Substitutions in a minibinder against SecB

The target was the bacterial preprotein translocase subunit SecB: MMNEEIKSVLRFENYIVKKVLFEYNLQYNNEEAIDIKFDVDADYCVNEEDGSMQVTLETYVFNGEDKTKYPFSMEMEVVGFFSISNVSEEQIENFKPNAVAILFPYVRALISSYTANANVTPLILPPINVNQLLRSKK

The starting design was a 91-residue minibinder: MEKLKEILEKLLKKVREEKLDVYVFIENNGYQIADNLQYLAESPGALEEEIIKKIEEYKKDIEEAKKVLKKLEEVEKELEKMLKEVEEMMQ

Co-folded model of the target and the binder:
Amino acid sequence: MMNEEIKSVLRFENYIVKKVLFEYNLQYNNEEAIDIKFDVDADYCVNEEDGSMQVTLETYVFNGEDKTKYPFSMEMEVVGFFSISNVSEEQIENFKPNAVAILFPYVRALISSYTANANVTPLILPPINVNQLLRSKK
Amino acid sequence: MEKLKEILEKLLKKVREEKLDVYVFIENNGYQIADNLQYLAESPGALEEEIIKKIEEYKKDIEEAKKVLKKLEEVEKELEKMLKEVEEMMQ
């Protein structure tokens, strides 16, 4: 059994919504069912002196797509604030996937809320593979 | 005797590093279960069977990782015991 110090290493403090861009495609005229197309990028800012970490999730929905085939495009940037304690600088990297996994459900809920308020069918992002996301972004 | 102490200290450090990696893996799978449950709850008509299968896979991975963690804890305890014995012999 791991001791309790290790279990308390990563702590989620708060998040902010840094950017929301929503653009309705007035030329939209496609009645076919559409699959959700999105991409998520993660950026990190670590302060090793105080053990703080910021994770920025940049989510793009239908970005750059044909405006006649998709009803809108959307971009959202959410910054999560985390604290990390009782680990070496090298070990901080091991917690990046966990920070993303904690933050992503907030992004899902925010996108659902914003699309509902834009009077489109609420868009609910499917789960992402956090480990694959980190490998593709390095 | 000093060489033996250094070897045991290196091994103990590596075991503790692996324990942390396994702990992080367990925690990540737990968060991914929570993420899939949130999606299922928010998506009327979602592919429920597929999401449940993913959750079961994460759960299975957690169970296997817990077995690995238990073995690492046993190895750590033995290395700590050996290190204590070596330190006592050096006194």

All structures and binding outcomes described here were computed, and none was measured.

The first variant carried Y39Q. Binder Y39, on the first helix, lay against target loop residues I124, L125, P126 and P127. Predicted binding was weaker than for the starting design, and the variant could not be placed reliably on the target. Glutamine probably lacked the broad nonpolar face with which the ring had covered this proline-rich stretch.

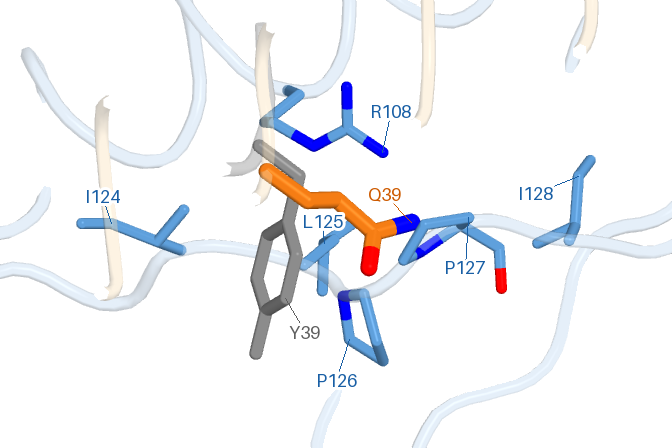
Y39Q overlaid on the earlier pose near target I124 to P127, with the old side chain gray, the new one orange and target residues blue. Each close-up shows one of several predicted models, with close polar atoms joined by dashes; the description keeps to bonds found in a majority of the models.

In N28G+L69K, binder N28 had hydrogen-bonded to target N98 and the backbone of P97, while L69, on the binder's second helix, had no lasting target contact. The calculation disfavored the pair and left its position uncertain. Glycine may have left a gap at the interface and loosened the helix, although an effect of L69K could not be excluded.

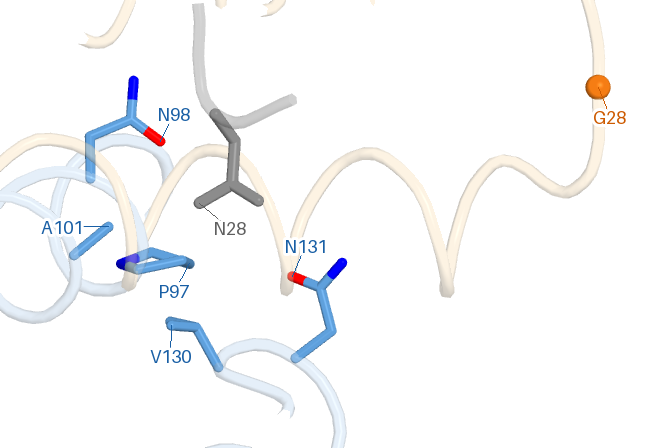
N28G overlaid on the earlier pose, beside target P97, N98 and A101.

Q32L+E73Y replaced binder Q32, which rested on target V130, and E73, a second-helix residue without a steady partner on the target. Computed binding went down, and no dependable bound structure emerged. Leucine would ordinarily suit a neighboring valine, so either the polar end of glutamine mattered or the new tyrosine carried a cost.

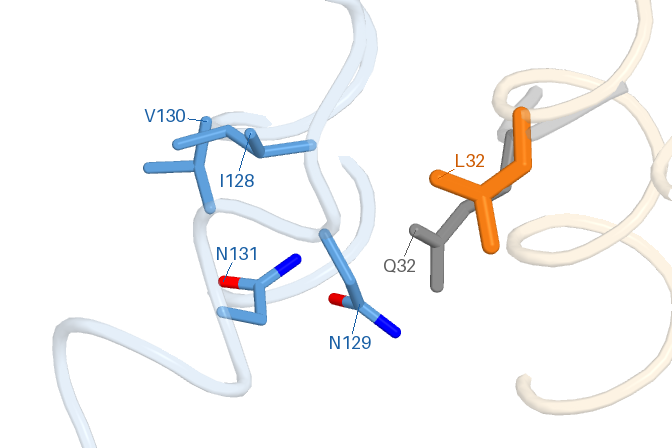
Q32L beside target I128, N129, V130 and N131.

V24Y+S43V altered binder V24, which sat against target N94 and F95 and made a backbone hydrogen bond to N98, and binder loop residue S43, which grazed target I124. Predicted affinity decreased. The new contacts were too uncertain to read, but tyrosine may have been too large for the space that valine occupied.

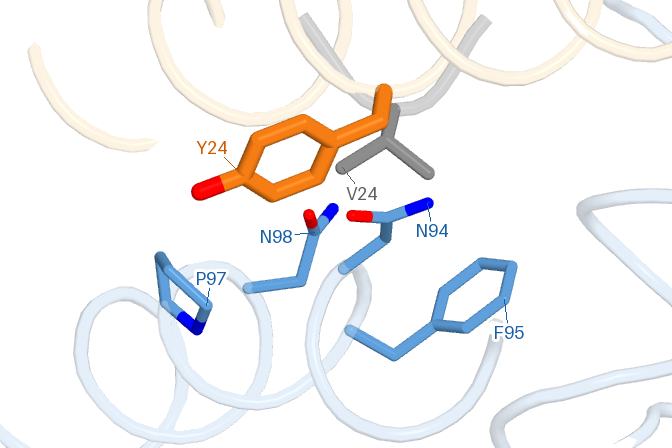
V24Y among target N94, F95, P97 and N98.

V24W+Q32D changed the same valine, next to target N94, F95 and N98, along with the glutamine on target V130. The variant was predicted to diminish binding and had no well-defined placement. A second large ring at binder position 24 fitted the idea of crowding, though a charged aspartate beside nonpolar V130 could also have been responsible.

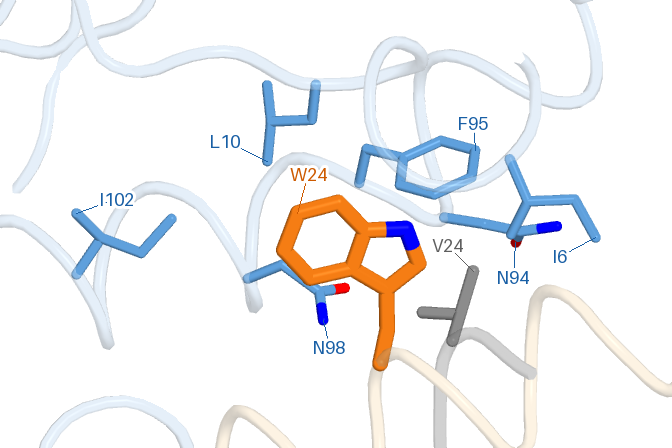
V24W with target I6, N94, F95 and N98.

K19M was a single substitution at a binder lysine that only brushed target M2. Computed binding was essentially unchanged, and the starting design remained the best design so far. The methionine made no steady target contact, as might be expected at the margin of the interface.

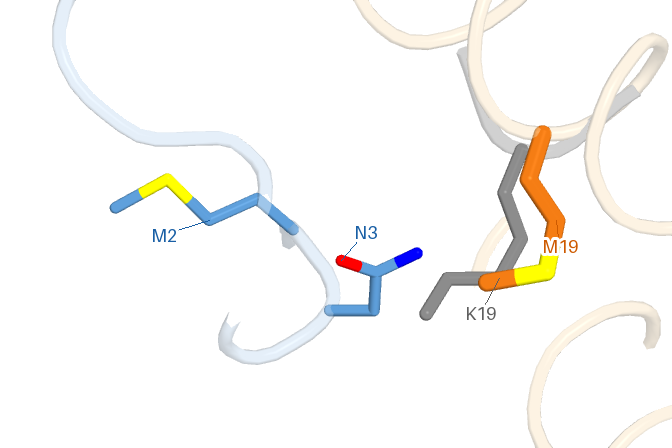
K19M near target M2 and N3.

L20F+Y39V involved two separate patches. Binder L20 nestled against target V87, Q91 and F95, and binder Y39 covered target I124 to P127. Predicted binding was weaker, with no trustworthy arrangement of the complex. Together with Y39Q, this suggested that position 39 needed the reach of a ring as well as nonpolar character, but phenylalanine might also have overfilled the site at position 20.

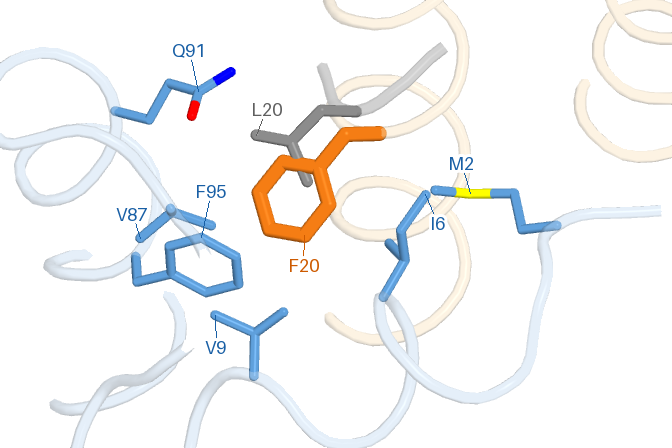
L20F overlaid on the earlier pose, with target V87, Q91 and F95.

Y23W+Y39Q enlarged binder Y23, which touched target M2 and I6, and again replaced the tyrosine lying on target I124 to P127. The combination was disfavored by the calculation, and its binding geometry was unresolved. Since Y39Q alone had lowered predicted affinity, the result showed only that tryptophan at position 23 did not make up for it.

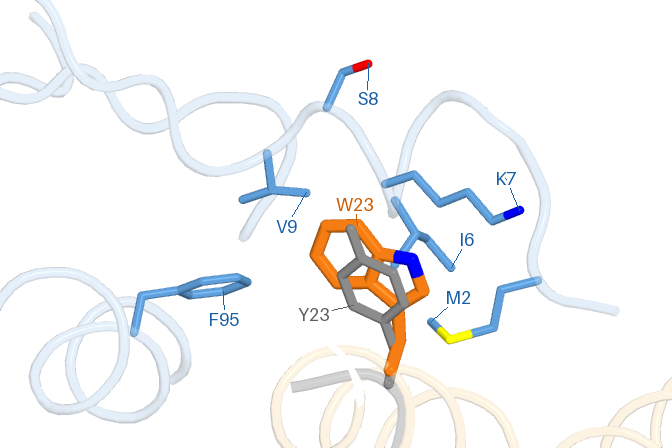
Y23W overlaid on the earlier pose, near target M2, I6 and F95.

N28Q+Q38Y+E42F changed three polar residues on the binder's first helix. N28 had hydrogen-bonded to target P97 and N98, Q38 had touched target P105 and hydrogen-bonded to R108, and E42 had leaned on target I124. Computed binding went down, and the chains found no convincing fit. The longer amide at position 28 may have missed its partners, or the two new rings may have crowded the target.

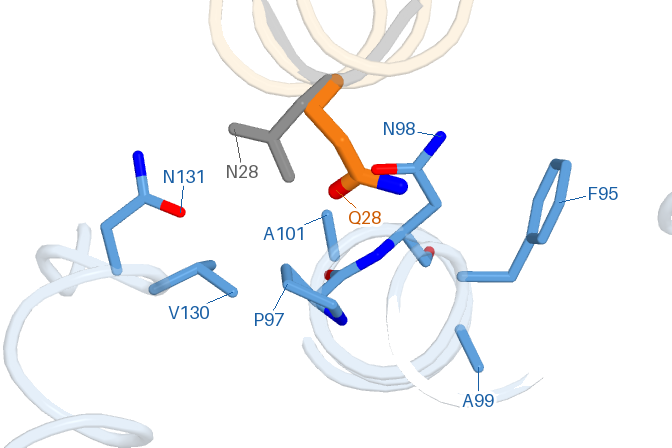
N28Q overlaid on the earlier pose, beside target P97, N98, A101 and V130.

V24D+Y39E+I51V replaced the valine on target N94 and F95, the tyrosine on target I124 to P127, and binder I51, which reached target P127 from the second helix. Predicted affinity decreased, and no contacts could be assigned with confidence. Burying carboxylates against largely nonpolar surfaces was a likely cost, because they would give up water without gaining good partners. The shorter side chain at position 51 may have added to it.

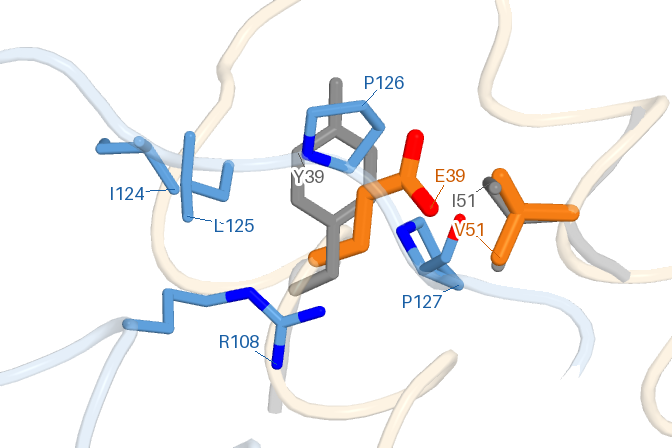
Y39E+I51V overlaid on the earlier pose, with target R108 and I124 to P127.

E27M+D35T removed two binder acids. E27 had hydrogen-bonded to target N98, and D35 had lain against target P105 while forming a salt bridge with R108. The pair was predicted to diminish binding and gave no reliable complex, so the starting design was still the best design so far. Neither new side chain could reproduce a carboxylate's interactions, which plausibly explained the loss without showing which acid mattered more.

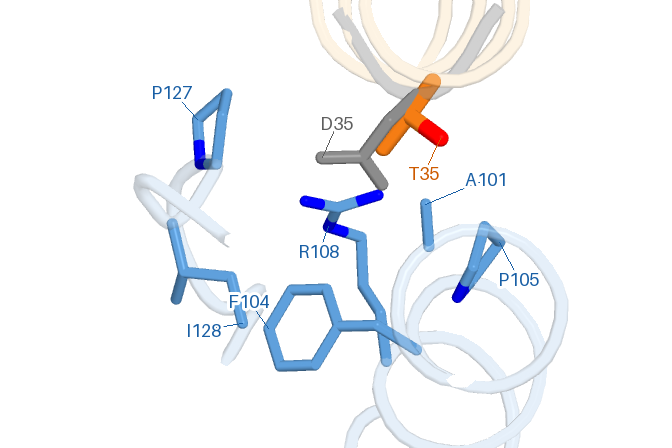
D35T overlaid on the earlier pose, near target F104, P105 and R108.

Y23V+N28L shortened the tyrosine that touched target M2 and I6 and replaced the asparagine that hydrogen-bonded to target P97 and N98. Predicted binding was stronger, and this variant became the best design so far. Binder V23 kept the contact with I6, and L28 packed against P97 and N98, while binder E27 lost its hydrogen bond to N98. The asparagine's hydrogen bonds were thus dispensable in this combination. Leucine favors a helix and offers more nonpolar surface to a proline ring than glycine or glutamine, which could explain the contrast with the earlier variants, although Y23V might have contributed.

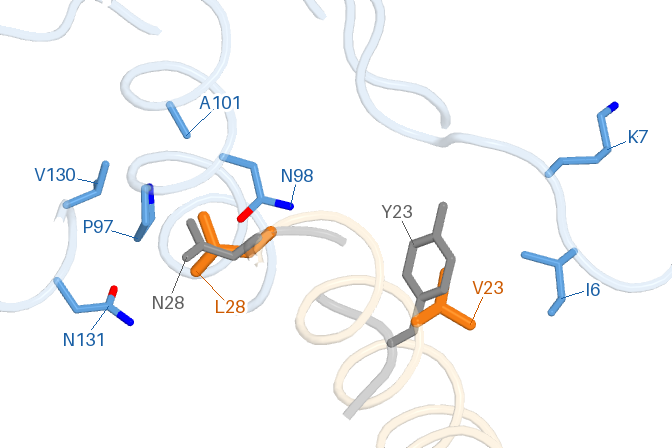
Y23V+N28L with target I6, P97, N98 and A101.

K19M was then made on the design carrying Y23V+N28L, in which binder K19 had no persistent target contact. Predicted affinity increased, and the substitution was kept. M19 had no persistent contact either, so the contacts did not explain the gain or why the same substitution had been neutral in the starting design.

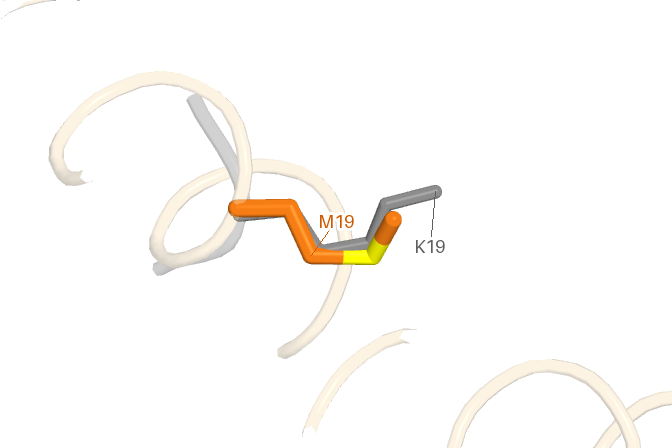
K19M, with no target residue close enough to be drawn.

E17K+D21S+V24A ran along one face of the binder's first helix. In the best design so far, E17 skimmed target Q91, D21 hydrogen-bonded to target N94, and V24 touched target F95 and made a backbone hydrogen bond to N98. The calculation favored the variant, and all three substitutions were carried forward. K17 formed a salt bridge with target E90, S21 kept only a glancing contact with N94, and A24 fitted against N94 and F95 with the backbone hydrogen bond intact. Elsewhere, binder Q32 regained its starting contact with target V130, and binder D35 lost a backbone hydrogen bond to target R108.

Removing two acids and adding a lysine probably suited the negative charge of E90. Alanine may also have let the helix sit closer, consistent with the weaker predictions for variants with tyrosine, tryptophan or aspartate there. None of the three substitutions was tested alone.

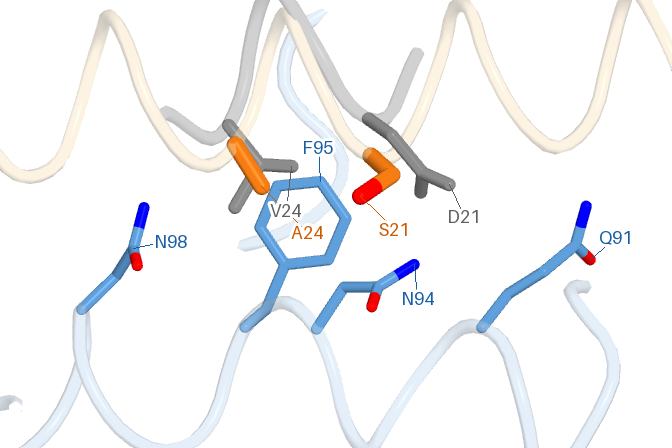
D21S+V24A beside target Q91, N94, F95 and N98.

F25L replaced a binder phenylalanine that made only light contact with target N131. Computed binding stayed about level, and the substitution was not kept. Leucine touched N131 just as lightly, suggesting that the ring had added little to the interface.

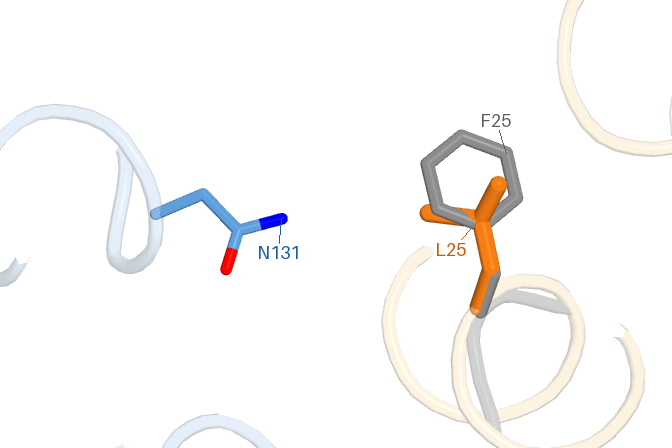
F25L next to target N131.

Y31L+L47Y changed binder Y31, then resting on target N98 and I102, and binder loop residue L47, which just reached target P126. Computed binding went up, making this the best design so far. L31 contacted target A101 as well as N98 and I102, and Y47 settled against P126, although binder Q38 lost its hydrogen bond to target R108. Leucine may have fitted the small nonpolar patch on the target helix more closely, and aromatic rings often pack well on proline. Either or both could have produced the gain.

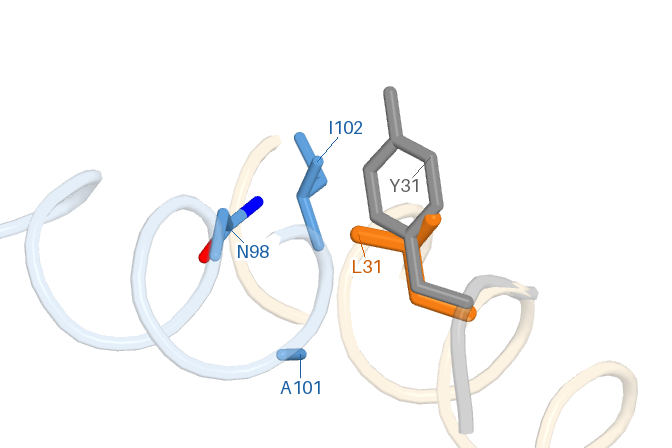
Y31L with target N98, A101 and I102.

V23Y+A46Q restored the original tyrosine in place of binder V23, which touched target I6, and replaced binder loop residue A46, which had no regular target contact. Predicted affinity was about the same, and neither substitution was retained. Y23 also lay against I6, and Q46 found no steady partner. Position 23 apparently accepted either residue, which pointed to N28L as the likelier source of the gain from Y23V+N28L without isolating it.

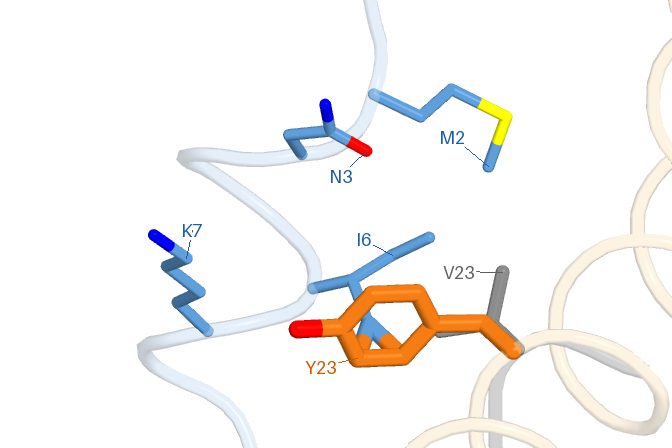
V23Y near target M2, N3, I6 and K7.

The best design overall carried E17K+K19M+D21S+Y23V+V24A+N28L+Y31L+L47Y. Its predicted binding was far stronger than that of the starting design, and its interface was modelled with confidence.

Its sequence was: MEKLKEILEKLLKKVRKEMLSVVAFIELNGLQIADNLQYLAESPGAYEEEIIKKIEEYKKDIEEAKKVLKKLEEVEKELEKMLKEVEEMMQ

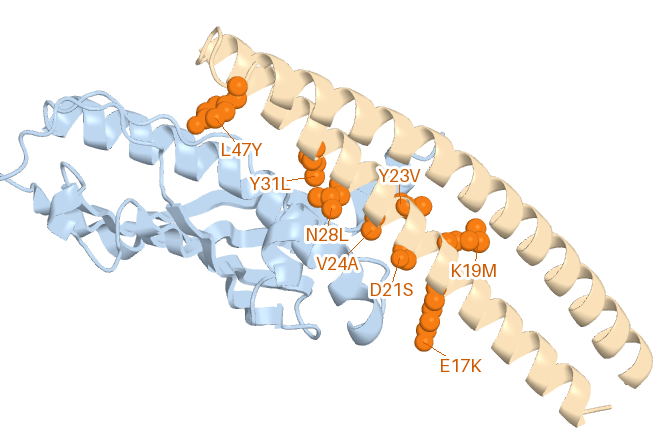
The whole final complex, with the target pale blue, the binder pale orange and the side chains that differ from the start as orange spheres.

Taken together, the predictions favored a binder helix that presented small and medium nonpolar side chains to the target's helical surface. Binder L20 lay on target V87, Q91 and F95, A24 on N94 and F95, L28 on P97 and N98, and L31 on N98, A101 and I102. Against the target loop from I124 to P127, they favored aromatic cover from binder Y39, joined by Y47 on target P126 and by N36 and I51 on target P127. The evidence for Y39 included a single substitution, whereas the preferences at positions 20, 24, 28, 31 and 47 were inferred from combinations.

Around these patches, the favored design matched the target's charged and polar groups. Binder K17 and D35 formed salt bridges with target E90 and R108, respectively. Binder E27 once again hydrogen-bonded to target N98, Q32 to the backbone of target I128, and Y58 to target N129. Binder positions 23, 25 and 46 appeared tolerant, and M19 helped in only one of two backgrounds, with no contact to account for it.

The predictions argued most directly against giving up the ring at binder position 39. Less certainly, because the substitutions came in groups, they argued against a bulky or acidic residue at position 24, glycine or glutamine at 28, leucine or aspartate at 32, and removal of the acids at 27 and 35.